# Binder variants against aminobenzoyl-glutamate utilization protein A

The target is aminobenzoyl-glutamate utilization protein A from Enterobacteriaceae.

Target sequence: MESLNQFVNSLAPKLSHWRRDFHHYAESGWVEFRTATLVAEELHQLGYSLALGREVVNESSRMGLPDEFTLQREFERARQQGALAQWIAAFEGGFTGIVATLDTGRPGPVMAFRVDMDALDLSEEQDVSHRPYRDGFASCNAGMMHACGHDGHTAIGLGAGALPLNSSSPDYMASSN

Starting minibinder: RRRELIIIDLGDDPDDDMTLFPFEDDGRQRIVIMIFDSRGARENEIRVLRSYGFSRAEIEAAFAEAERERRRRQ

Co-folded model of the target and the binder:
């Protein structure tokens, strides 16, 4: 659809904002507490039904879980960095998973989008040759960096979540506030 | 037909993954966004998709199809 491309282009500022924010506050595996709360809030505001944390993360299948001290330290770090209080308890203990569901009211298949949200345990360069540093969004979390592009994939996942709601009105999402 | 499952992996090519897929005229369309830590995600994803009534075999076939489509884009 011609109007659908116009809608996607109108999302570009939001996608860029989300990507830079997730990159700046990079969170590696099982400590993505801040990222998860922000994603949950956006999908909730879009009308998705949410299942969070222990509801969707199998405890025994978690690979590479940090120790309890690290989980507690990073939970508090995420709170200090603006993780949303209304959602963060669902992810406590490193249960950082979200499933958001929308019944579009139209016939069609189940469309499942999968997104990895974790950063890697790597230190980010603090040099003007490195664009995130030069442009002011390099990770502020020592030893955690989005080197695999999952920050961008997470932002695009939020954008994809918004697209089905605009099937009858191209400007619907632009008027939210 | 309302049991048809299409999986979109947003981690492979974000720019290409913004393309909307055509909707079929069967069953109720549900948009499911699954966001997990990458380590061990597949078991959680399978559990979620099983809750929609898909068998493990159907789910694994859908993942295999997504991988074949990725490979065709040489």
């Amino acid at each position: 659809m011609e109007s659908l491309n116009q809608f996607v282009n109108s999302l570009a500022p939001k996608l860029s904002h989300w990507r830079r924010d997730f990159h700046h506050y990079a969170e590696s595996g099982w400590v993505e507490f801040r990222t998860a709360t922000l994603v949950a809030e956006e999908l909730h505001q879009l009308g998705y039904s949410l299942a969070l944390g222990r509801e969707v993360v199998n405890e025994s299948s978690r690979m590479g879980l940090p120790d309890e001290f690290t989980l507690q330290r990073e939970f508090e770090r995420a709170r200090q960095q603006g993780a949303l209080a209304q959602w963060i308890a669902a992810f406590e203990g490193g249960f950082t998973g979200i499933v958001a569901t929308l019944d579009t009211g139209r016939p069609g298949p189940v469309m499942a989008f999968r997104v990895d949200m974790d950063a890697l345990d790597l230190s980010e360069e603090q040099d003007v040759s490195h664009r995130p540093y030069r442009d002011g969004f390099a990770s502020c979390n020592a030893g955690m960096m989005h080197a695999c592009g999952h920050d961008g994939h997470t932002a695009i996942g939020l954008g994809a979540g918004a697209l089905p709601l605009n099937s009858s009105s191209p400007d619907y999402m632009a008027s939210s506030n | 037909r309302r049991r048809e499952l299409i999986i979109i992996d947003l981690g492979d090519d974000p720019d290409d993954d913004m393309t909307l897929f055509p909707f079929e005229d069967d069953g109720r369309q549900r948009i499911v966004i699954m966001i997990f830590d990458s380590r061990g995600a597949r078991e959680n994803e399978i559990r979620v998709l099983r809750s929609y009534g898909f068998s493990r075999a159907e789910i694994e076939a859908a993942f295999a199809e997504a991988e074949r489509e990725r490979r065709r884009r040489q």

Every structure and binding outcome described here is a computational prediction, not a measurement.

## The helix, the third strand and its flanking loops

The Glu45Asp replacement seems to hurt predicted binding. In the starting design, our first template, Glu45 on the binder's helix forms a salt bridge with target Arg114. Aspartate keeps the charge on a shorter side chain, but the variant cannot be placed reliably on the target, so its contacts offer no explanation.

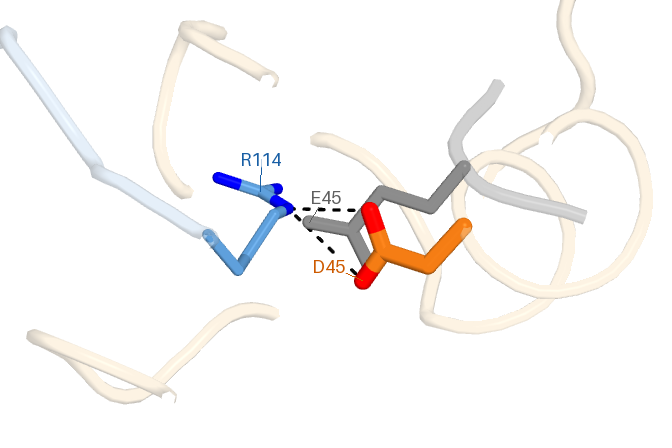
Glu45Asp beside target Arg114, with the old side chain in gray, the new one in orange and target residues in blue. The close-ups each come from a single predicted structure, whose polar contacts are dashed; only those that persist from model to model count as bonds in the text.

Once Gln29Glu is introduced, predicted binding is neither tighter nor weaker. This binder loop residue keeps its backbone hydrogen bonds to target Thr104, Arg106 and Gly108, and adds a salt bridge to Arg106. The charge pair brings no evident benefit, and the template stays.

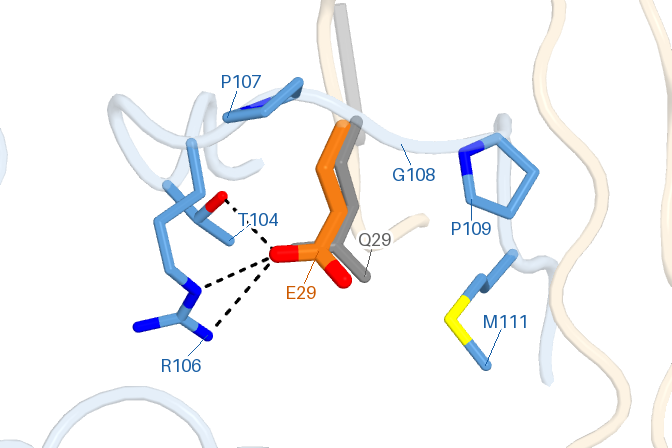
Gln29Glu with target Thr104, Arg106, Gly108 and Pro109.

Arg39Lys renders the binder no more or less sticky in the model. Lysine still rests against target Met63 but gives up arginine's hydrogen bond to the backbone of target Gly29. That bond appears dispensable, though the replacement is not kept.

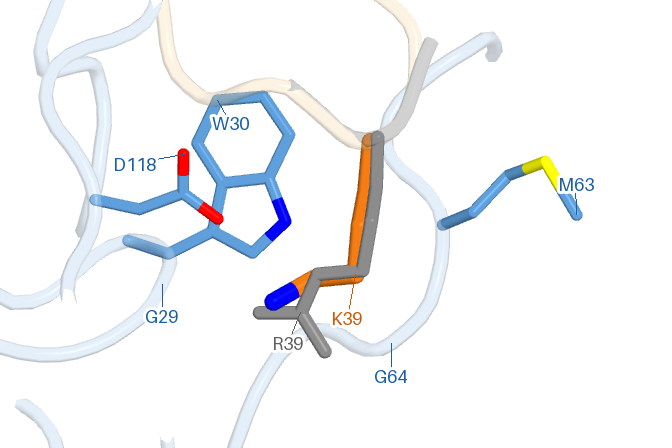
Arg39Lys with target Gly29, Trp30 and Met63.

Predicted affinity following Met34Leu and Arg39Leu turns out lower. In the template, Met34 on the binder's third strand pairs through its backbone with target Phe113 and Val115, while loop residue Arg39 reaches target Gly29 and Met63. The variant has no dependable placement. Either branching at 34 or the loss of a polar tip at 39 could be responsible.

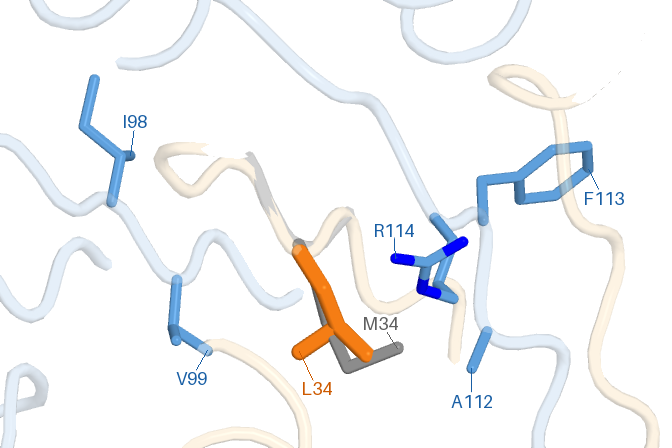
Met34Leu with target Val99, Phe113 and Arg114.

## Side chains facing target residues 104 to 114

It would seem that Leu49Tyr leaves predicted affinity where it was. Leucine on the binder's helix only grazes target Ala112, and the larger ring packs against it. Meanwhile, binder Ile8 and Asp9 lose bonds to target Arg114, which may cancel any gain. The template is unchanged.

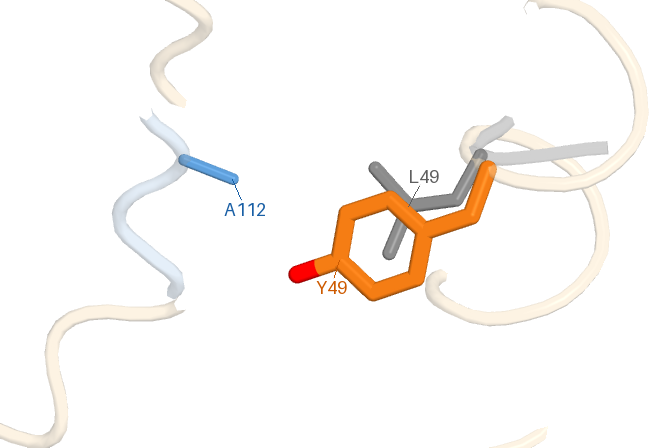
Leu49Tyr beside target Ala112.

The Gln29Arg replacement seems to help predicted binding greatly. Arginine keeps backbone bonding to target Thr104, trades the backbone bonds to Arg106 and Gly108 for one to Pro109, and lies against Arg106. Its binder neighbours adjust too, with Arg28 reaching target Thr104 and Met111, and Arg30 reaching Thr101. Charge attraction to Arg106 cannot explain this, so the long side chain may instead seat the loop better. This variant becomes the template.

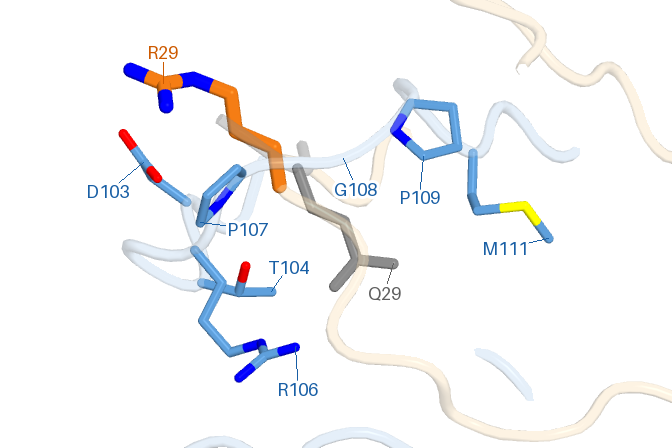
Gln29Arg with target Thr104, Arg106, Gly108 and Pro109.

Once Ile31Leu is introduced, the binder is expected to hold about as tightly as before. Both isomers at this third-strand position pack against target Tyr48, Met111, Phe113 and Pro164, and pair with the Leu102 backbone. This hydrophobic patch appears indifferent to where the side chain branches. Ile31 stays.

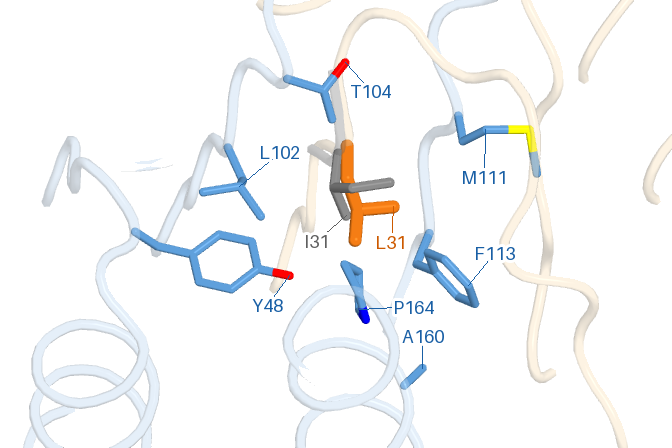
Ile31Leu among target Tyr48, Leu102, Met111, Phe113 and Pro164.

Pro14Asp and Arg29Gln together render the binder far less sticky in the model. Loop residue Pro14 only brushes target Gly149, and aspartate finds no lasting partner. Gln29 returns to its earlier backbone bonds, and binder Arg28 loses its hold on target Thr104 and Met111. Undoing Gln29Arg plausibly explains much of the drop, although Pro14Asp may contribute.

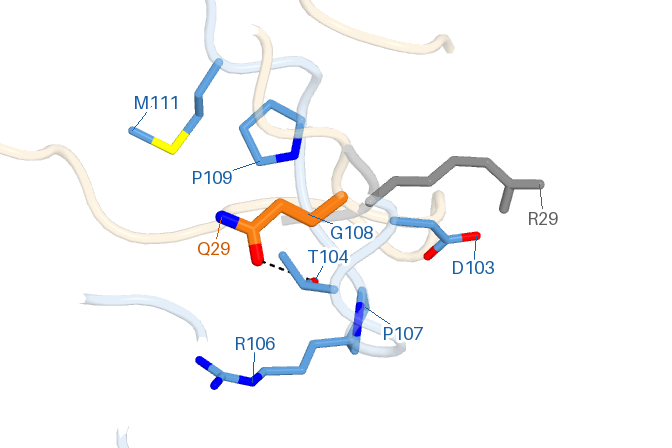
Arg29Gln with target Thr104, Arg106, Gly108 and Pro109.

## Around target Arg114 and along the sheet

Predicted affinity following Glu45Asp, now on the Arg29 template, turns out lower. Aspartate keeps the salt bridge to target Arg114 and no longer sits close to the like charge of target Asp116. However, binder Asp9 loses its own bridge to Arg114, so the cost may lie in how that arginine is shared. Glu45 remains in the template.

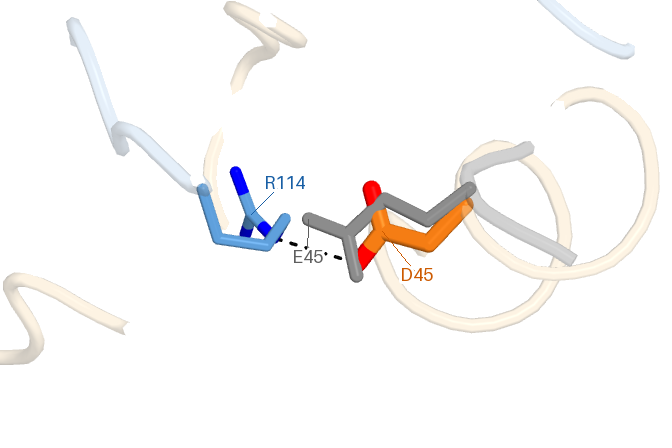
Glu45Asp beside target Arg114.

It would seem that Thr19Val with Pro22Gln leaves predicted affinity higher. Both lie in the binder's second strand, which had little contact at these positions. The pose shifts: Val19 now pairs with the backbone of target Arg114, and Gln22 packs against Pro109 and Met111, while binder residues 4 to 6 release target Val110.

The second strand thus appears to take over the first strand's place along the target. Valine favors strands, and removing proline frees a backbone NH, so either could promote the exchange. Both are carried into the new template.

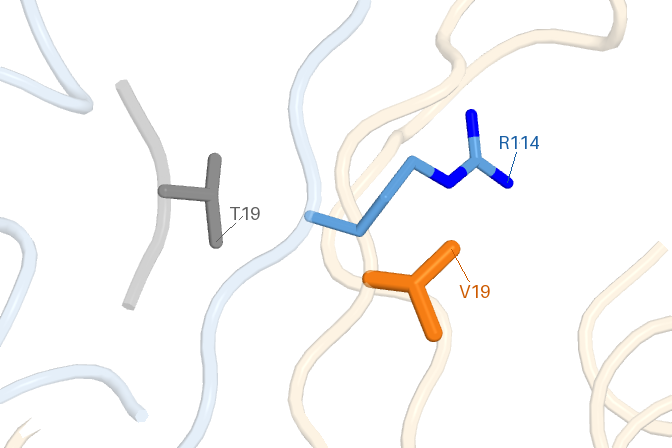
Thr19Val beside target Arg114, with the old binder superimposed on the new pose.

The combination of Asp17Ser and Glu45Ala seems to hurt predicted binding badly. In the template, loop residue Asp17 hydrogen-bonds to target His150 and lies against Asp116, while Glu45 bridges to Arg114. With both carboxylates gone, no trustworthy pose emerges. At least one probably matters, but this variant cannot say which.

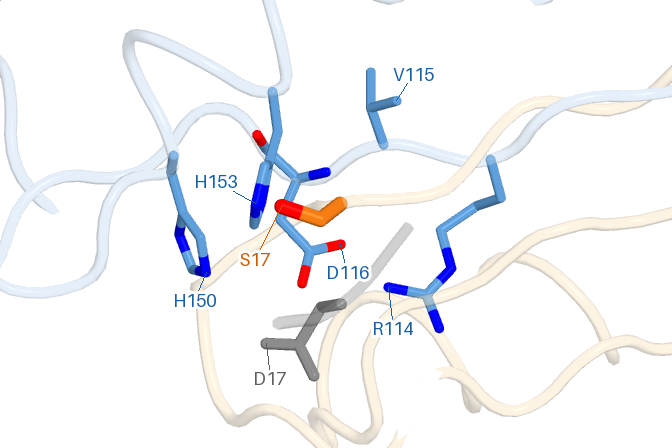
Asp17Ser near target Asp116, His150 and His153, with the variant superimposed on the earlier design's pose.

Once Ile31Leu is introduced into this template, predicted binding is neither tighter nor weaker. Leucine keeps the backbone pairing with target Leu102 and the packing on Met111 and Pro164, but loses Tyr48, Thr104 and Phe113. The position again seems tolerant of either isomer, and isoleucine is retained.

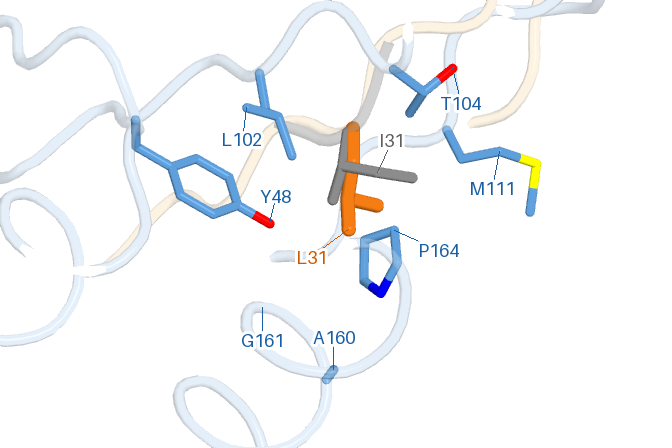
Ile31Leu among target Tyr48, Leu102, Met111 and Pro164.

Phe23Tyr and Glu43Lys render the binder much less sticky in the model. Phe23 in the second strand pairs with and packs against target Val110, whereas tyrosine merely skims Met111. Helix position 43 touches target Ser61 with either charge. Binder Met18 and Val19 also lose contacts, and first-strand residues return to the target. Disturbed strand pairing is a likely cause, though neither replacement is tested alone.

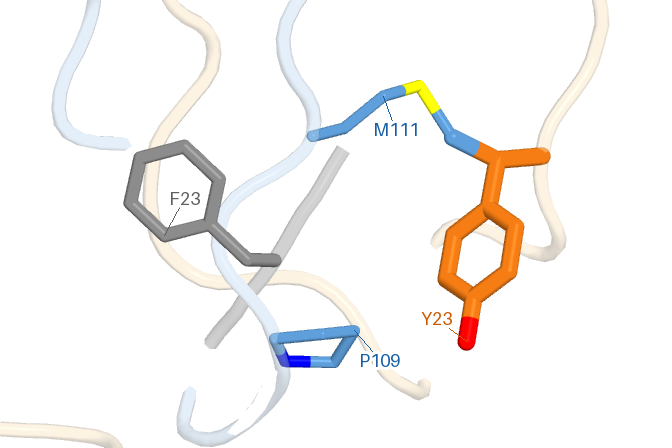
Phe23Tyr near target Pro109 and Met111, with the old binder superimposed on the new pose.

## The second strand, the helix and the acidic loop residues

Predicted affinity following Phe23Met and Tyr52Leu turns out lower. Met23 leaves target Val110 for Pro164, and Leu52 on the helix loses tyrosine's faint contact with target Thr101 and Val110. The pose shifts, with binder Glu4 and Leu5 back on Val110 and Val19 unpaired from target Arg114. Phe23 may help hold the second strand in place, but a role for position 52 cannot be excluded. The template stands.

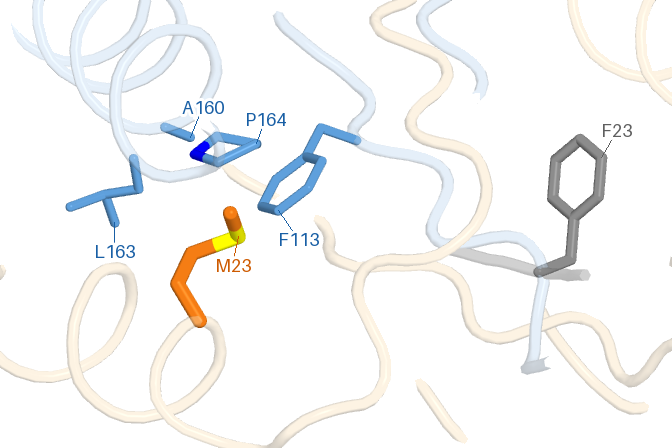
Phe23Met near target Phe113 and Pro164, with the old binder superimposed on the new pose.

It would seem that Glu45Asp, on the template carrying Val19 and Gln22, leaves predicted affinity higher. The salt bridge to target Arg114 persists. The gains lie elsewhere: binder Asp16 bonds to Arg114 through its backbone, and Asp17 pairs with target Asp116 and packs against His150.

The same replacement hurt on both earlier templates, so its value evidently depends on context. With the second strand now alongside Arg114, the shorter acid may hold that arginine in a way that lets the adjoining loop settle. This variant becomes the template.

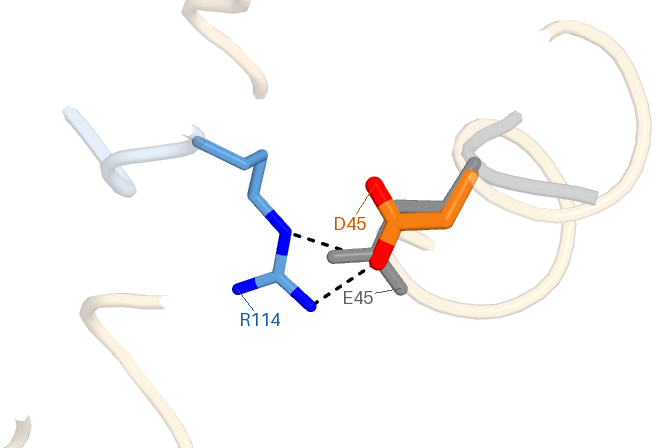
Glu45Asp beside target Arg114.

The Glu24Lys replacement seems to do nothing to predicted binding. Glutamate in this binder loop leans on target Pro109, and lysine makes only glancing contact. Neither has a charged partner on the target, which may be why reversing the charge matters little. Glu24 stays.

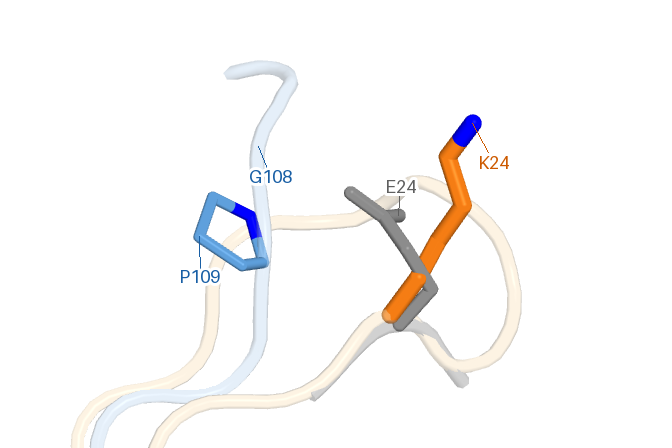
Glu24Lys near target Gly108 and Pro109.

Once Asp37Ser is introduced, the binder is predicted to bind about as well as the template. Loop residue Asp37 hydrogen-bonds to the backbone of target Trp30 but sits near the like charges of Glu32 and Asp118. Serine removes that repulsion and bonds to Glu32, while losing the Trp30 bond and some packing. The effects may offset each other, and Asp37 is kept.

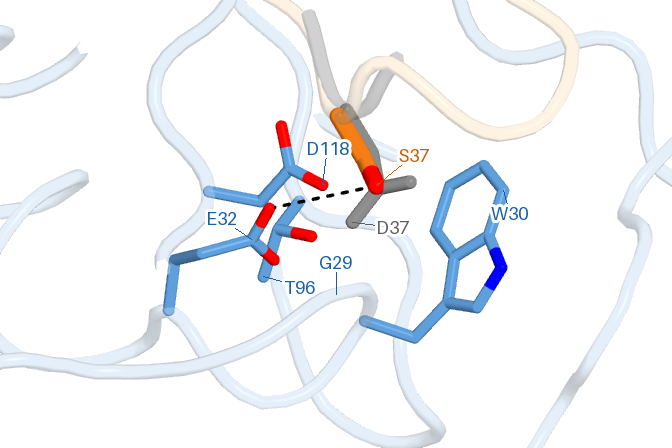
Asp37Ser with target Trp30, Glu32 and Asp118.

## What the target wants

The best design carries Thr19Val, Pro22Gln, Gln29Arg and Glu45Asp. It has a confidently modelled interface and is predicted to bind far better than the start.

Final sequence: RRRELIIIDLGDDPDDDMVLFQFEDDGRRRIVIMIFDSRGARENDIRVLRSYGFSRAEIEAAFAEAERERRRRQ

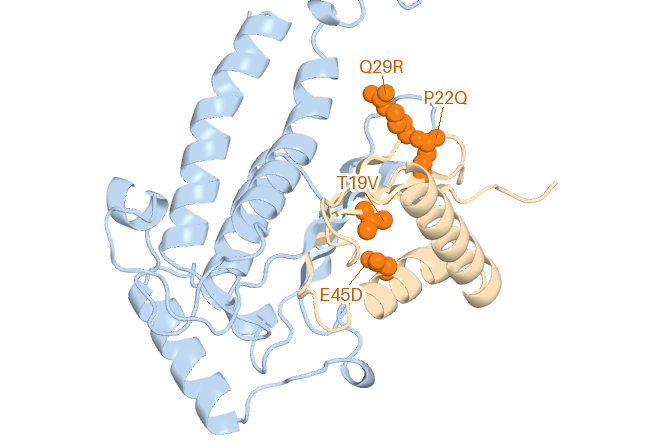
The whole final complex, with the target in pale blue, the binder in pale orange and side chains that differ from the start as orange spheres.

The predictions favor a binder that shares a sheet with the target. Binder residues 30 to 36 pair with target residues 98 to 102 on one side and 109 to 117 on the other, while binder Val19, Phe21 and Phe23 pair with target Arg114, Ala112 and Val110. Hydrophobic side chains at binder positions 31, 33, 35 and 36 pack against the target, and either isoleucine or leucine serves at 31. In the second strand, the models prefer Val19 and Gln22 as a pair over threonine and proline.

At binder position 29, arginine is favored over glutamine or glutamate, although its final backbone bonds resemble glutamine's and the reason remains uncertain. Position 45 appears to want an acid facing target Arg114, with aspartate preferred only once Val19 and Gln22 are present. Lysine at 24 or 39, serine at 37 and tyrosine at 49 are each tolerated without predicted gain.

The predictions argue against removing the acids at 17 and 45 together and against combining leucines at 34 and 39. They also discourage replacing Phe23, though that evidence comes only from double replacements.